The site on this thioredoxin family protein from Mammaliicoccus posed a problem of mixed chemistry. Lysines and acidic residues lay interleaved along a helix, so a charge that suited one could repel its neighbour. Beside them, a second helical stretch offered an uncharged surface of glutamine, glycine and phenylalanine. The binder was an antibody Fv. All structures and binding outcomes described here were computed, and none was measured.

Target sequence: MTKNLLFGSPTCQPCKALKEKLVDLGYEFEYVDCAETPDMAAKYGVMSTPTLIKVDENGATIKRVTGQGAAFAMAQEDK

Starting design: VH: EVQLQESGPSLVKPSQTLSLTCSVTGDLITRRYWSWIRKFPGNKLEYMGYISYTGETLYHPSLKSRISITRDTSKNQYYLQLNSVTTEDTATYYCARSGMDYWGQGTSVTVSS VL: DIVLTQSPATLSVTPGDSVSLSCRASQSVEFFLHWYQQKSHESPRLLIKYASTRLSGIPSRFSGSGSGTDFTLSINSVETEDFGMYFCQQSFDPNPTFGGGTKLEIK

The predicted pose of the binder on its target:
Amino acid sequence: MTKNLLFGSPTCQPCKALKEKLVDLGYEFEYVDCAETPDMAAKYGVMSTPTLIKVDENGATIKRVTGQGAAFAMAQEDK
Amino acid sequence: EVQLQESGPSLVKPSQTLSLTCSVTGDLITRRYWSWIRKFPGNKLEYMGYISYTGETLYHPSLKSRISITRDTSKNQYYLQLNSVTTEDTATYYCARSGMDYWGQGTSVTVSS
Amino acid sequence: DIVLTQSPATLSVTPGDSVSLSCRASQSVEFFLHWYQQKSHESPRLLIKYASTRLSGIPSRFSGSGSGTDFTLSINSVETEDFGMYFCQQSFDPNPTFGGGTKLEIK
Repeated sequence: MTKNLLFGSPTCQPCKALKEKLVDLGYEFEYVDCAETPDMAAKYGVMSTPTLIKVDENGATIKRVTGQGAAFAMAQEDK
Repeated sequence: EVQLQESGPSLVKPSQTLSLTCSVTGDLITRRYWSWIRKFPGNKLEYMGYISYTGETLYHPSLKSRISITRDTSKNQYYLQLNSVTTEDTATYYCARSGMDYWGQGTSVTVSS
Repeated sequence: DIVLTQSPATLSVTPGDSVSLSCRASQSVEFFLHWYQQKSHESPRLLIKYASTRLSGIPSRFSGSGSGTDFTLSINSVETEDFGMYFCQQSFDPNPTFGGGTKLEIK
């Protein structure tokens, strides 16, 4: 079973806008606050937000993109 | 078929609080973001803010000191409160679902003595 | 706030004319730009989302183009039902903004 991780932070305005769009799209994801869970951000090497990562059942990266437009486009194709 | 309907007073006196209700049918307010938008005389549209599926809010910076958006999930309604109104708050007020694909019919509010 | 500037403010046309409405953003909104029609005494109606995606039920004479800061709504062969206000709106920022509108009116 695959899982979608949306990496963001409280000060990231594009992250807030993206989260709203993914909810509107009905896209299932787990929101990961990089400030609250820095270990998760480090594990996946997240250097900027928003970053959307699809992982497999073992947590290995299947696909990743950074930026609101790229992430929304990835979600649309995946939905 | 998602439907949104605004309700509340059409006339409010200056310095009072404007209170409006949006009643939602055909969707659950716990599944989406829900917004308030207003249109001023002269056809100028202003986004006022939203309440999210978890109850988190975001407000337009110019309104942040006087606006409150709340919800009642048992009634499937969300609300606008705008404190300390002036005649400049005279507008048609709309509620809308995220993506702005469904809007209420709008309610005209005049702020006048 | 991201400012959207629409031009012209008013277009006076005859049915059958083709028109283009402009929306310019003060900073890039990528493709997160949407177009609405609003007729007298009605709620806004979403026509085009994400710069160029026409909603179901919207006539094919409406089309959108652009990205970044410069966007265009085109109406090929205006029909009498098309007269009214047209607004652009950006959703790149979580506090979206609207343009000032273009009034499409009969000549």

Numbering runs sequentially along each chain. Binder residues are marked VH or VL, and unmarked residues belong to the target. At the start, VH R32, VH Y33, VH Y53 and VH S98 together covered target K19, E20, V23 and D24. VL aromatics gathered around G69 and F72, while CDR-L3 reached Q13, K16, A17, K21 and Q68.

## Trial 1: VL 94

The replacement of P to R at position 94 of VL gave a poorer predicted binder than the start. In CDR-L3, the proline had rested against Q13, K16 and A17. Arginine formed a salt bridge with E20, but left Q13 and brought its positive charge near K16. That repulsion, or the loss of the rigid ring, may have outweighed the new ion pair.

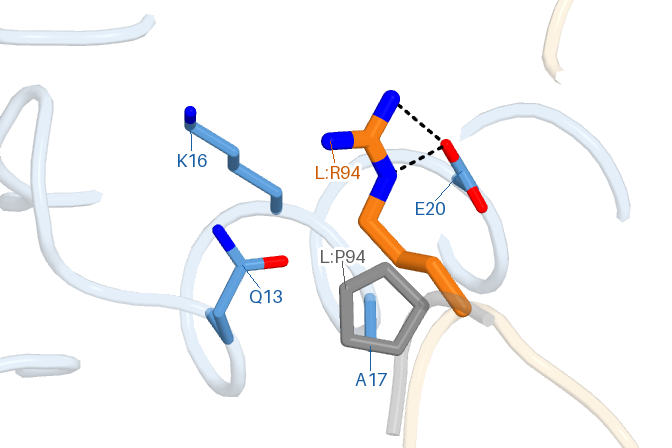
VL P to R at position 94, with the old side chain in gray, the new one in orange and target Q13, K16, A17 and E20 in blue. In every panel, a dashed line is a polar contact in that particular model; only those that persist from model to model count as bonds in the text.

## Trial 2: VH 32

With R to P at position 32 of VH, the modelled interaction became much weaker. This CDR-H1 arginine had held D24 through a salt bridge and a hydrogen bond to its backbone. Proline still touched D24 but could supply neither interaction, which probably explained much of the loss.

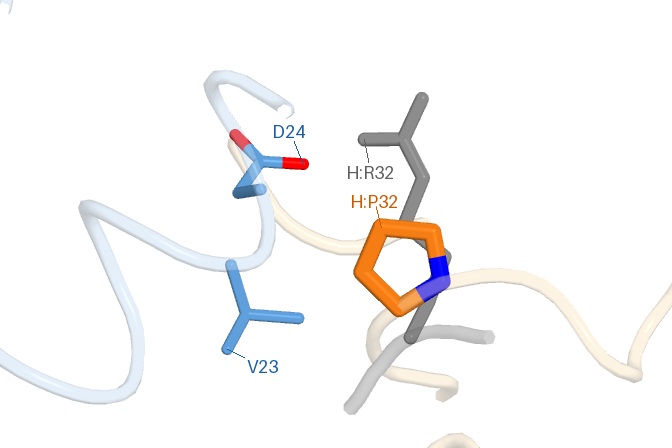
VH R to P at position 32, beside target V23 and D24.

## Trial 3: VH 31 and VL 92

R to S at position 31 of VH was combined with F to S at position 92 of VL. The pair ranked higher and became the working design. VH 31, in CDR-H1, only grazed V23 before and after. VL 92, in CDR-L3, kept its hydrogen bond to Q68, which used the binder's backbone and needed no aromatic ring. No new contact explained the gain, and this trial could not separate the two replacements.

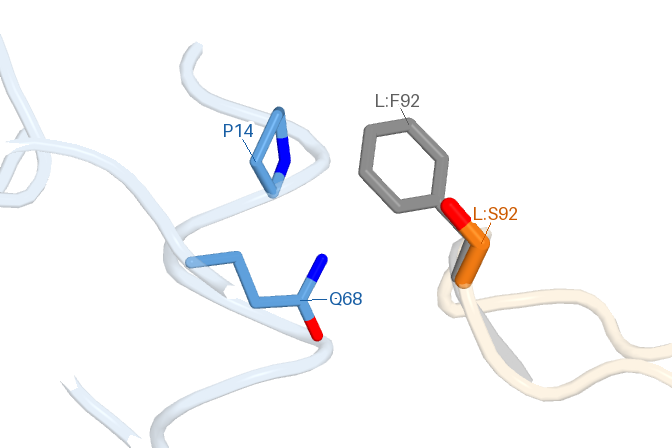
VL F to S at position 92, with target P14 and Q68.

## Trial 4: VH 58 and VL 91

L to E at position 58 of VH, together with S to D at position 91 of VL, left the ranking about level, and neither was kept. In CDR-H2, glutamate made a salt bridge with K16, which leucine had hardly reached. In CDR-L3, aspartate preserved the backbone hydrogen bond to K21 and added a salt bridge, while VL P94 lost its packing against A17. The cost of taking charged groups out of water may have cancelled the benefit of pairing them.

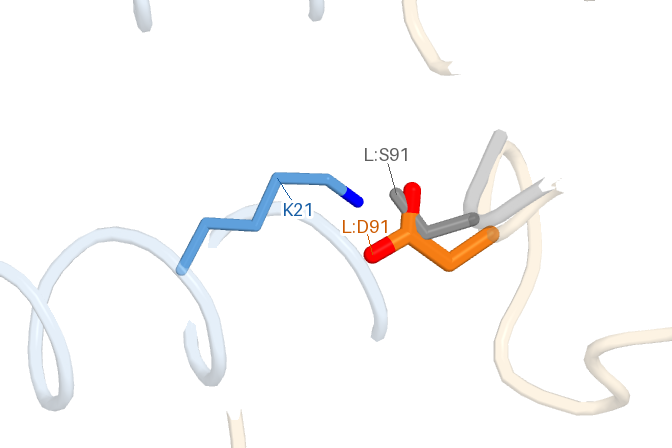
VL S to D at position 91, next to target K21.

## Trial 5: VH 58 and VL 91

L to Q at position 58 of VH accompanied S to D at position 91 of VL, and predicted binding was essentially unchanged. The neutral glutamine only brushed Q13 and K16. VL D91 again paired with K21, and VL P94 again lost A17. Charge at VH 58 thus seemed to matter little, and the working design stayed as it was.

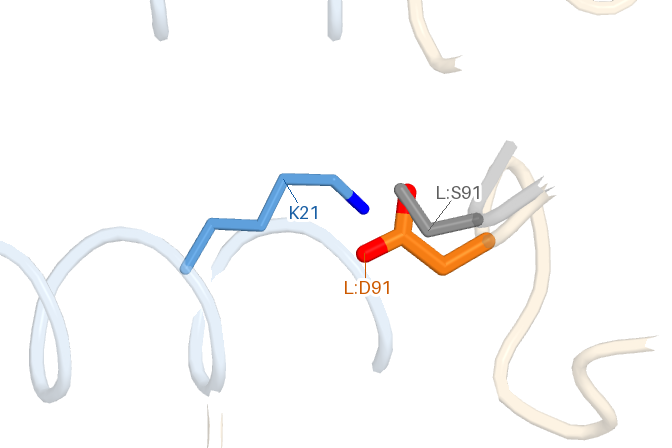
Target K21 with VL S to D at position 91.

## Trial 6: VH 99

After G to E at position 99 of VH, the modelled interface deteriorated sharply. The CDR-H3 glycine had lain just within reach of D24, and the variant could not be placed reliably on the target. Crowding or repulsion from D24 was plausible, though there were no dependable new contacts to confirm either.

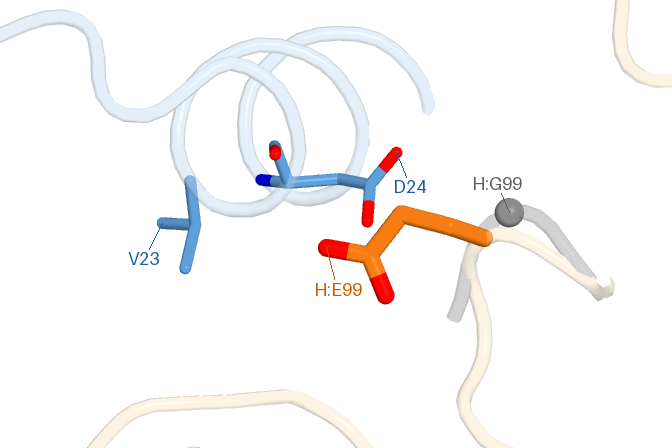
VH G to E at position 99, with the variant overlaid on the earlier pose near target V23 and D24.

## Trial 7: VL 31

F to M at position 31 of VL made little difference to the modelled interaction and was not adopted. The CDR-L1 phenylalanine had lain against G69 and F72, whereas methionine found no consistent contact. The ring's packing appeared to be dispensable.

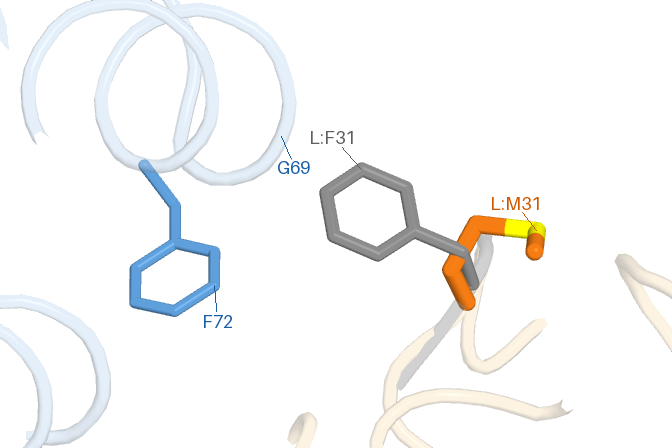
VL F to M at position 31, beside target G69 and F72.

## Trial 8: VH 33 and VL 31

Combining Y to R at position 33 of VH with F to G at position 31 of VL produced a far poorer predicted binder, with no trustworthy pose. The CDR-H1 tyrosine had covered E20 and V23, and the phenylalanine G69 and F72. Arginine might have been repelled by K16 and K19, and glycine might have loosened CDR-L1, but neither replacement was tested alone.

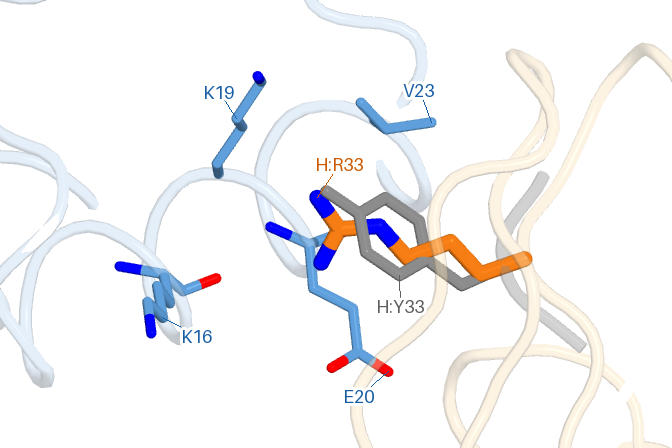
VH Y to R at position 33, superimposed on the earlier pose with target K16, K19, E20 and V23.

## Trial 9: VL 30 and VL 93

The VL variant with E to K at position 30 and D to L at position 93 ranked much lower. In the working design, VL E30 of CDR-L1 only skirted Q68 and G69, and VL D93 of CDR-L3 scarcely met A17. The variant had no well-defined binding position. Such faint contacts did not explain the loss, although the shift toward positive charge near a lysine-rich helix may have contributed.

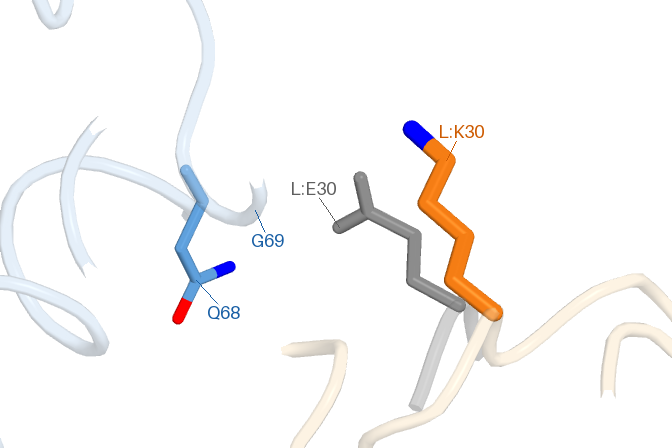
VL E to K at position 30, placed on the earlier pose beside target Q68 and G69.

## Trial 10: VL 96

With P to K at position 96 of VL, the modelled interaction got stronger, and the replacement joined the working design. This CDR-L3 proline had made no stable target contact. Lysine reached E20 and formed a salt bridge, and another appeared between VH E56 and K19. The gain plausibly came from adding complementary charge without giving up an existing contact.

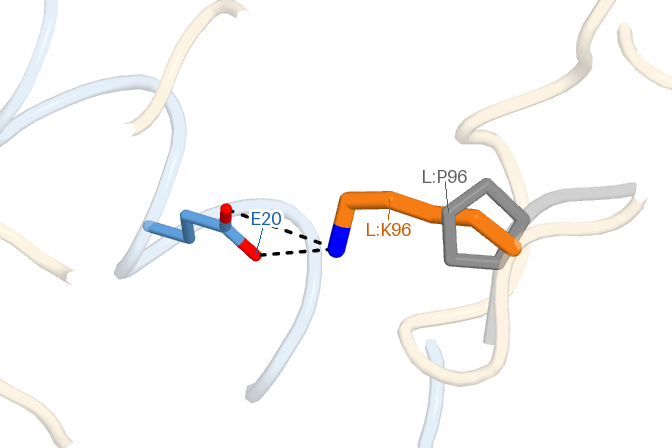
VL P to K at position 96, with target E20.

## Trial 11: VL 94

P to S at position 94 of VL weakened the modelled interaction. Serine traded the proline's packing on Q13, K16 and A17 for a hydrogen bond to Q13, and VL E30 lost a hydrogen bond to the G69 backbone. Since both a long charged residue and a small polar one had fared worse here, proline's compact shape and backbone restraint seemed to matter.

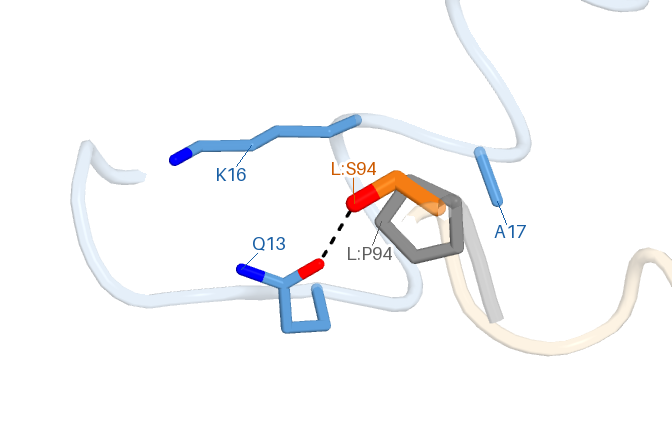
VL P to S at position 94, near target Q13, K16 and A17.

## Trial 12: VL 32

F to Y at position 32 of VL made a much poorer predicted binder. The CDR-L1 phenylalanine had spanned both helical stretches, touching K21, Q68, G69 and F72. With tyrosine the Fv took a different pose, in which the ring met P10 and K16. The original niche may have lacked room, or a hydrogen-bond partner, for the added hydroxyl.

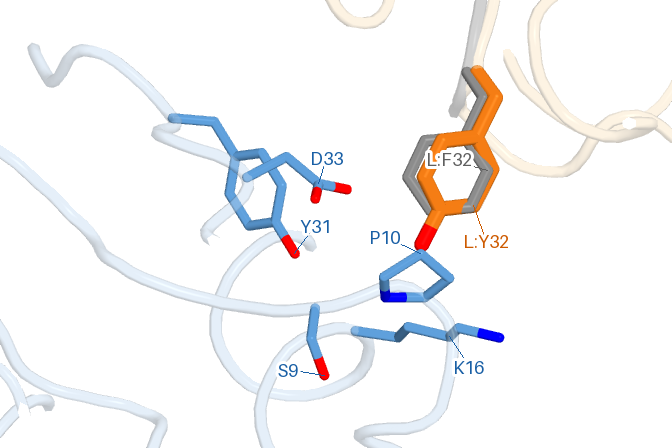
VL F to Y at position 32, with the old binder overlaid on the new pose near target S9, P10, K16, Y31 and D33.

## Trial 13: VH 31

The ranking held steady after S to N at position 31 of VH, so serine was retained. Both small polar side chains stayed at the fringe of V23. VH Y53 gained packing against K19, without evident benefit.

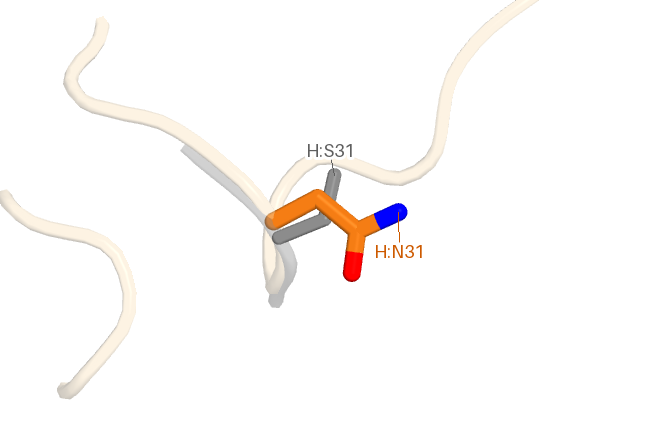
VH S to N at position 31, with no target residue near enough to be drawn.

## Trial 14: VL 32 and VL 93

When VL received F to V at position 32 and D to E at position 93, the modelled interface deteriorated severely and no reliable pose remained. VL D93 had only marginal contact with Q13 and A17, and glutamate conserved its charge. Losing the ring that lay against K21, Q68, G69 and F72 was the likelier cause, though the pairing left this unproven.

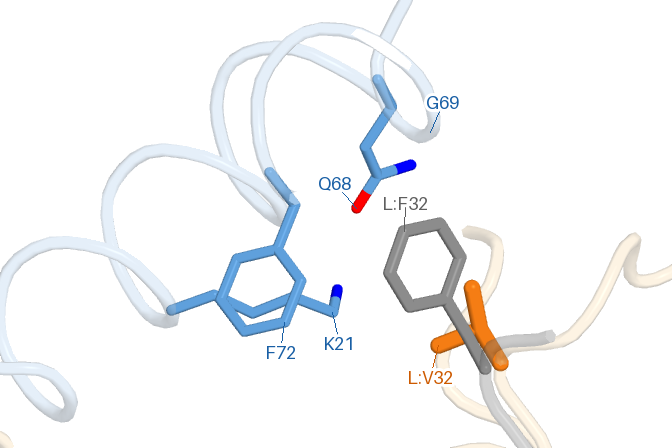
VL F to V at position 32, set on the earlier pose among target K21, Q68, G69 and F72.

## Trial 15: VL 31 and VL 91

F to Y at position 31 and S to D at position 91, both in VL, gave a comparable predicted binder and were not carried forward. Tyrosine kept the packing on G69 and F72 and added hydrogen bonds to the backbones of G69 and A73. Aspartate again formed a salt bridge with K21. These gains may have been offset elsewhere, since VH E56 lost its bridge to K19 and VL P94 its packing on A17.

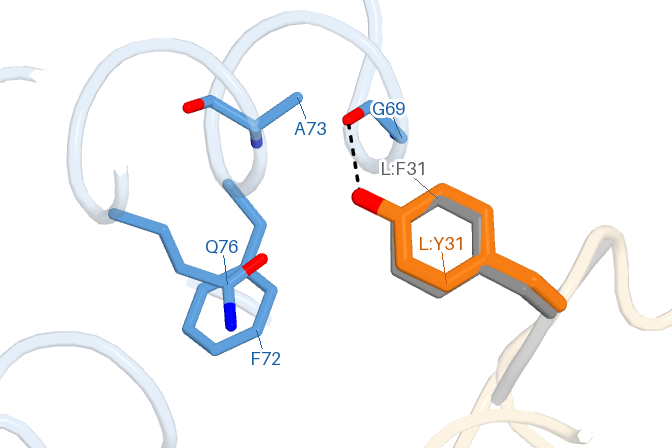
VL F to Y at position 31, with target G69, F72, A73 and Q76.

## Trial 16: VL 32

On its own, F to I at position 32 of VL ranked far lower, and the Fv could not be positioned with confidence. Isoleucine is hydrophobic but branched and shorter than phenylalanine. The surface formed by K21, Q68, G69 and F72 therefore appeared to need the ring's flat shape and reach as well as its nonpolar character.

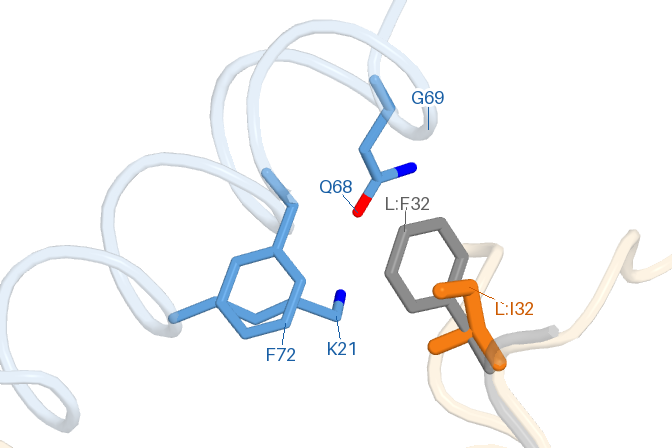
VL F to I at position 32, overlaid on the earlier pose with target K21, Q68, G69 and F72.

## Trial 17: VH 31

S to R at position 31 of VH restored the starting residue and left the modelled interaction about as strong, so serine stayed. Arginine, like serine, barely reached V23. This indifference suggested that the gain in trial 3 had come from VL S92, although VL K96 had changed the background since then.

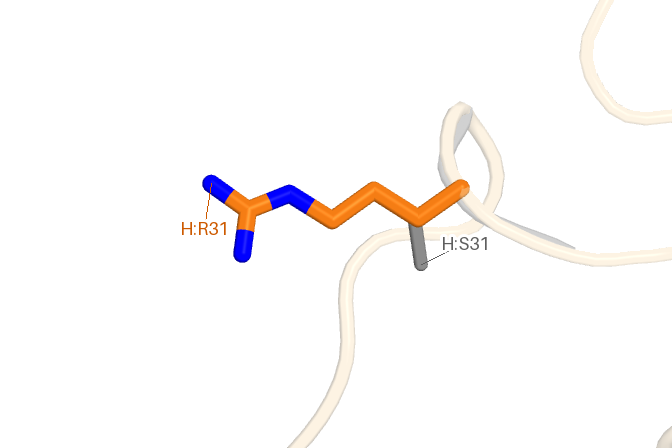
VH S to R at position 31, with no target residue close enough to appear.

## The final design

The best design came from trial 10. It carried R to S at position 31 of VH, with F to S at position 92 and P to K at position 96 of VL. It ranked far higher than the start, and its interface was predicted with confidence.

Final sequence: VH: EVQLQESGPSLVKPSQTLSLTCSVTGDLITSRYWSWIRKFPGNKLEYMGYISYTGETLYHPSLKSRISITRDTSKNQYYLQLNSVTTEDTATYYCARSGMDYWGQGTSVTVSS VL: DIVLTQSPATLSVTPGDSVSLSCRASQSVEFFLHWYQQKSHESPRLLIKYASTRLSGIPSRFSGSGSGTDFTLSINSVETEDFGMYFCQQSSDPNKTFGGGTKLEIK

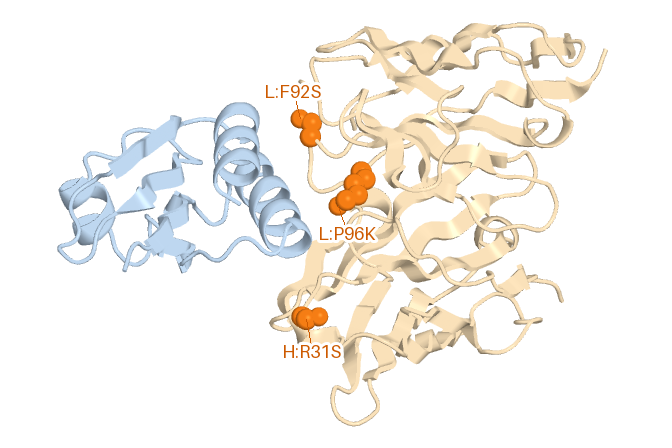
The whole final complex, with the target in pale blue, the binder in pale orange and side chains that differ from the start as orange spheres.

## What the target asked of a binder

The predictions favored phenylalanine at VL 32 against K21, Q68, G69 and F72, and proline at VL 94 against Q13, K16 and A17. They also favored positive partners for the helix's acids: arginine at VH 32 for D24 and lysine at VL 96 for E20. Around these, VH Y33 covered E20 and V23, VH S98 hydrogen-bonded to D24 and VH E56 paired with K19, though none of these was tested alone. VL 91 and VL 92 bonded through their backbones, and serine sufficed at both. VH 31 was permissive, and VL 31 tolerated methionine or, in a paired replacement, tyrosine.

The predictions argued against adding a hydroxyl to VL F32 or swapping it for a branched side chain, replacing VL P94, and putting proline at VH 32 or glutamate at VH 99. Paired replacements that removed the rings at VH 33 and VL 31, or the acids at VL 30 and VL 93, were also strongly disfavored. Extra salt bridges to K16 and K21 brought no net predicted gain. The added charge that did help reached E20 from a position with no steady contact to lose.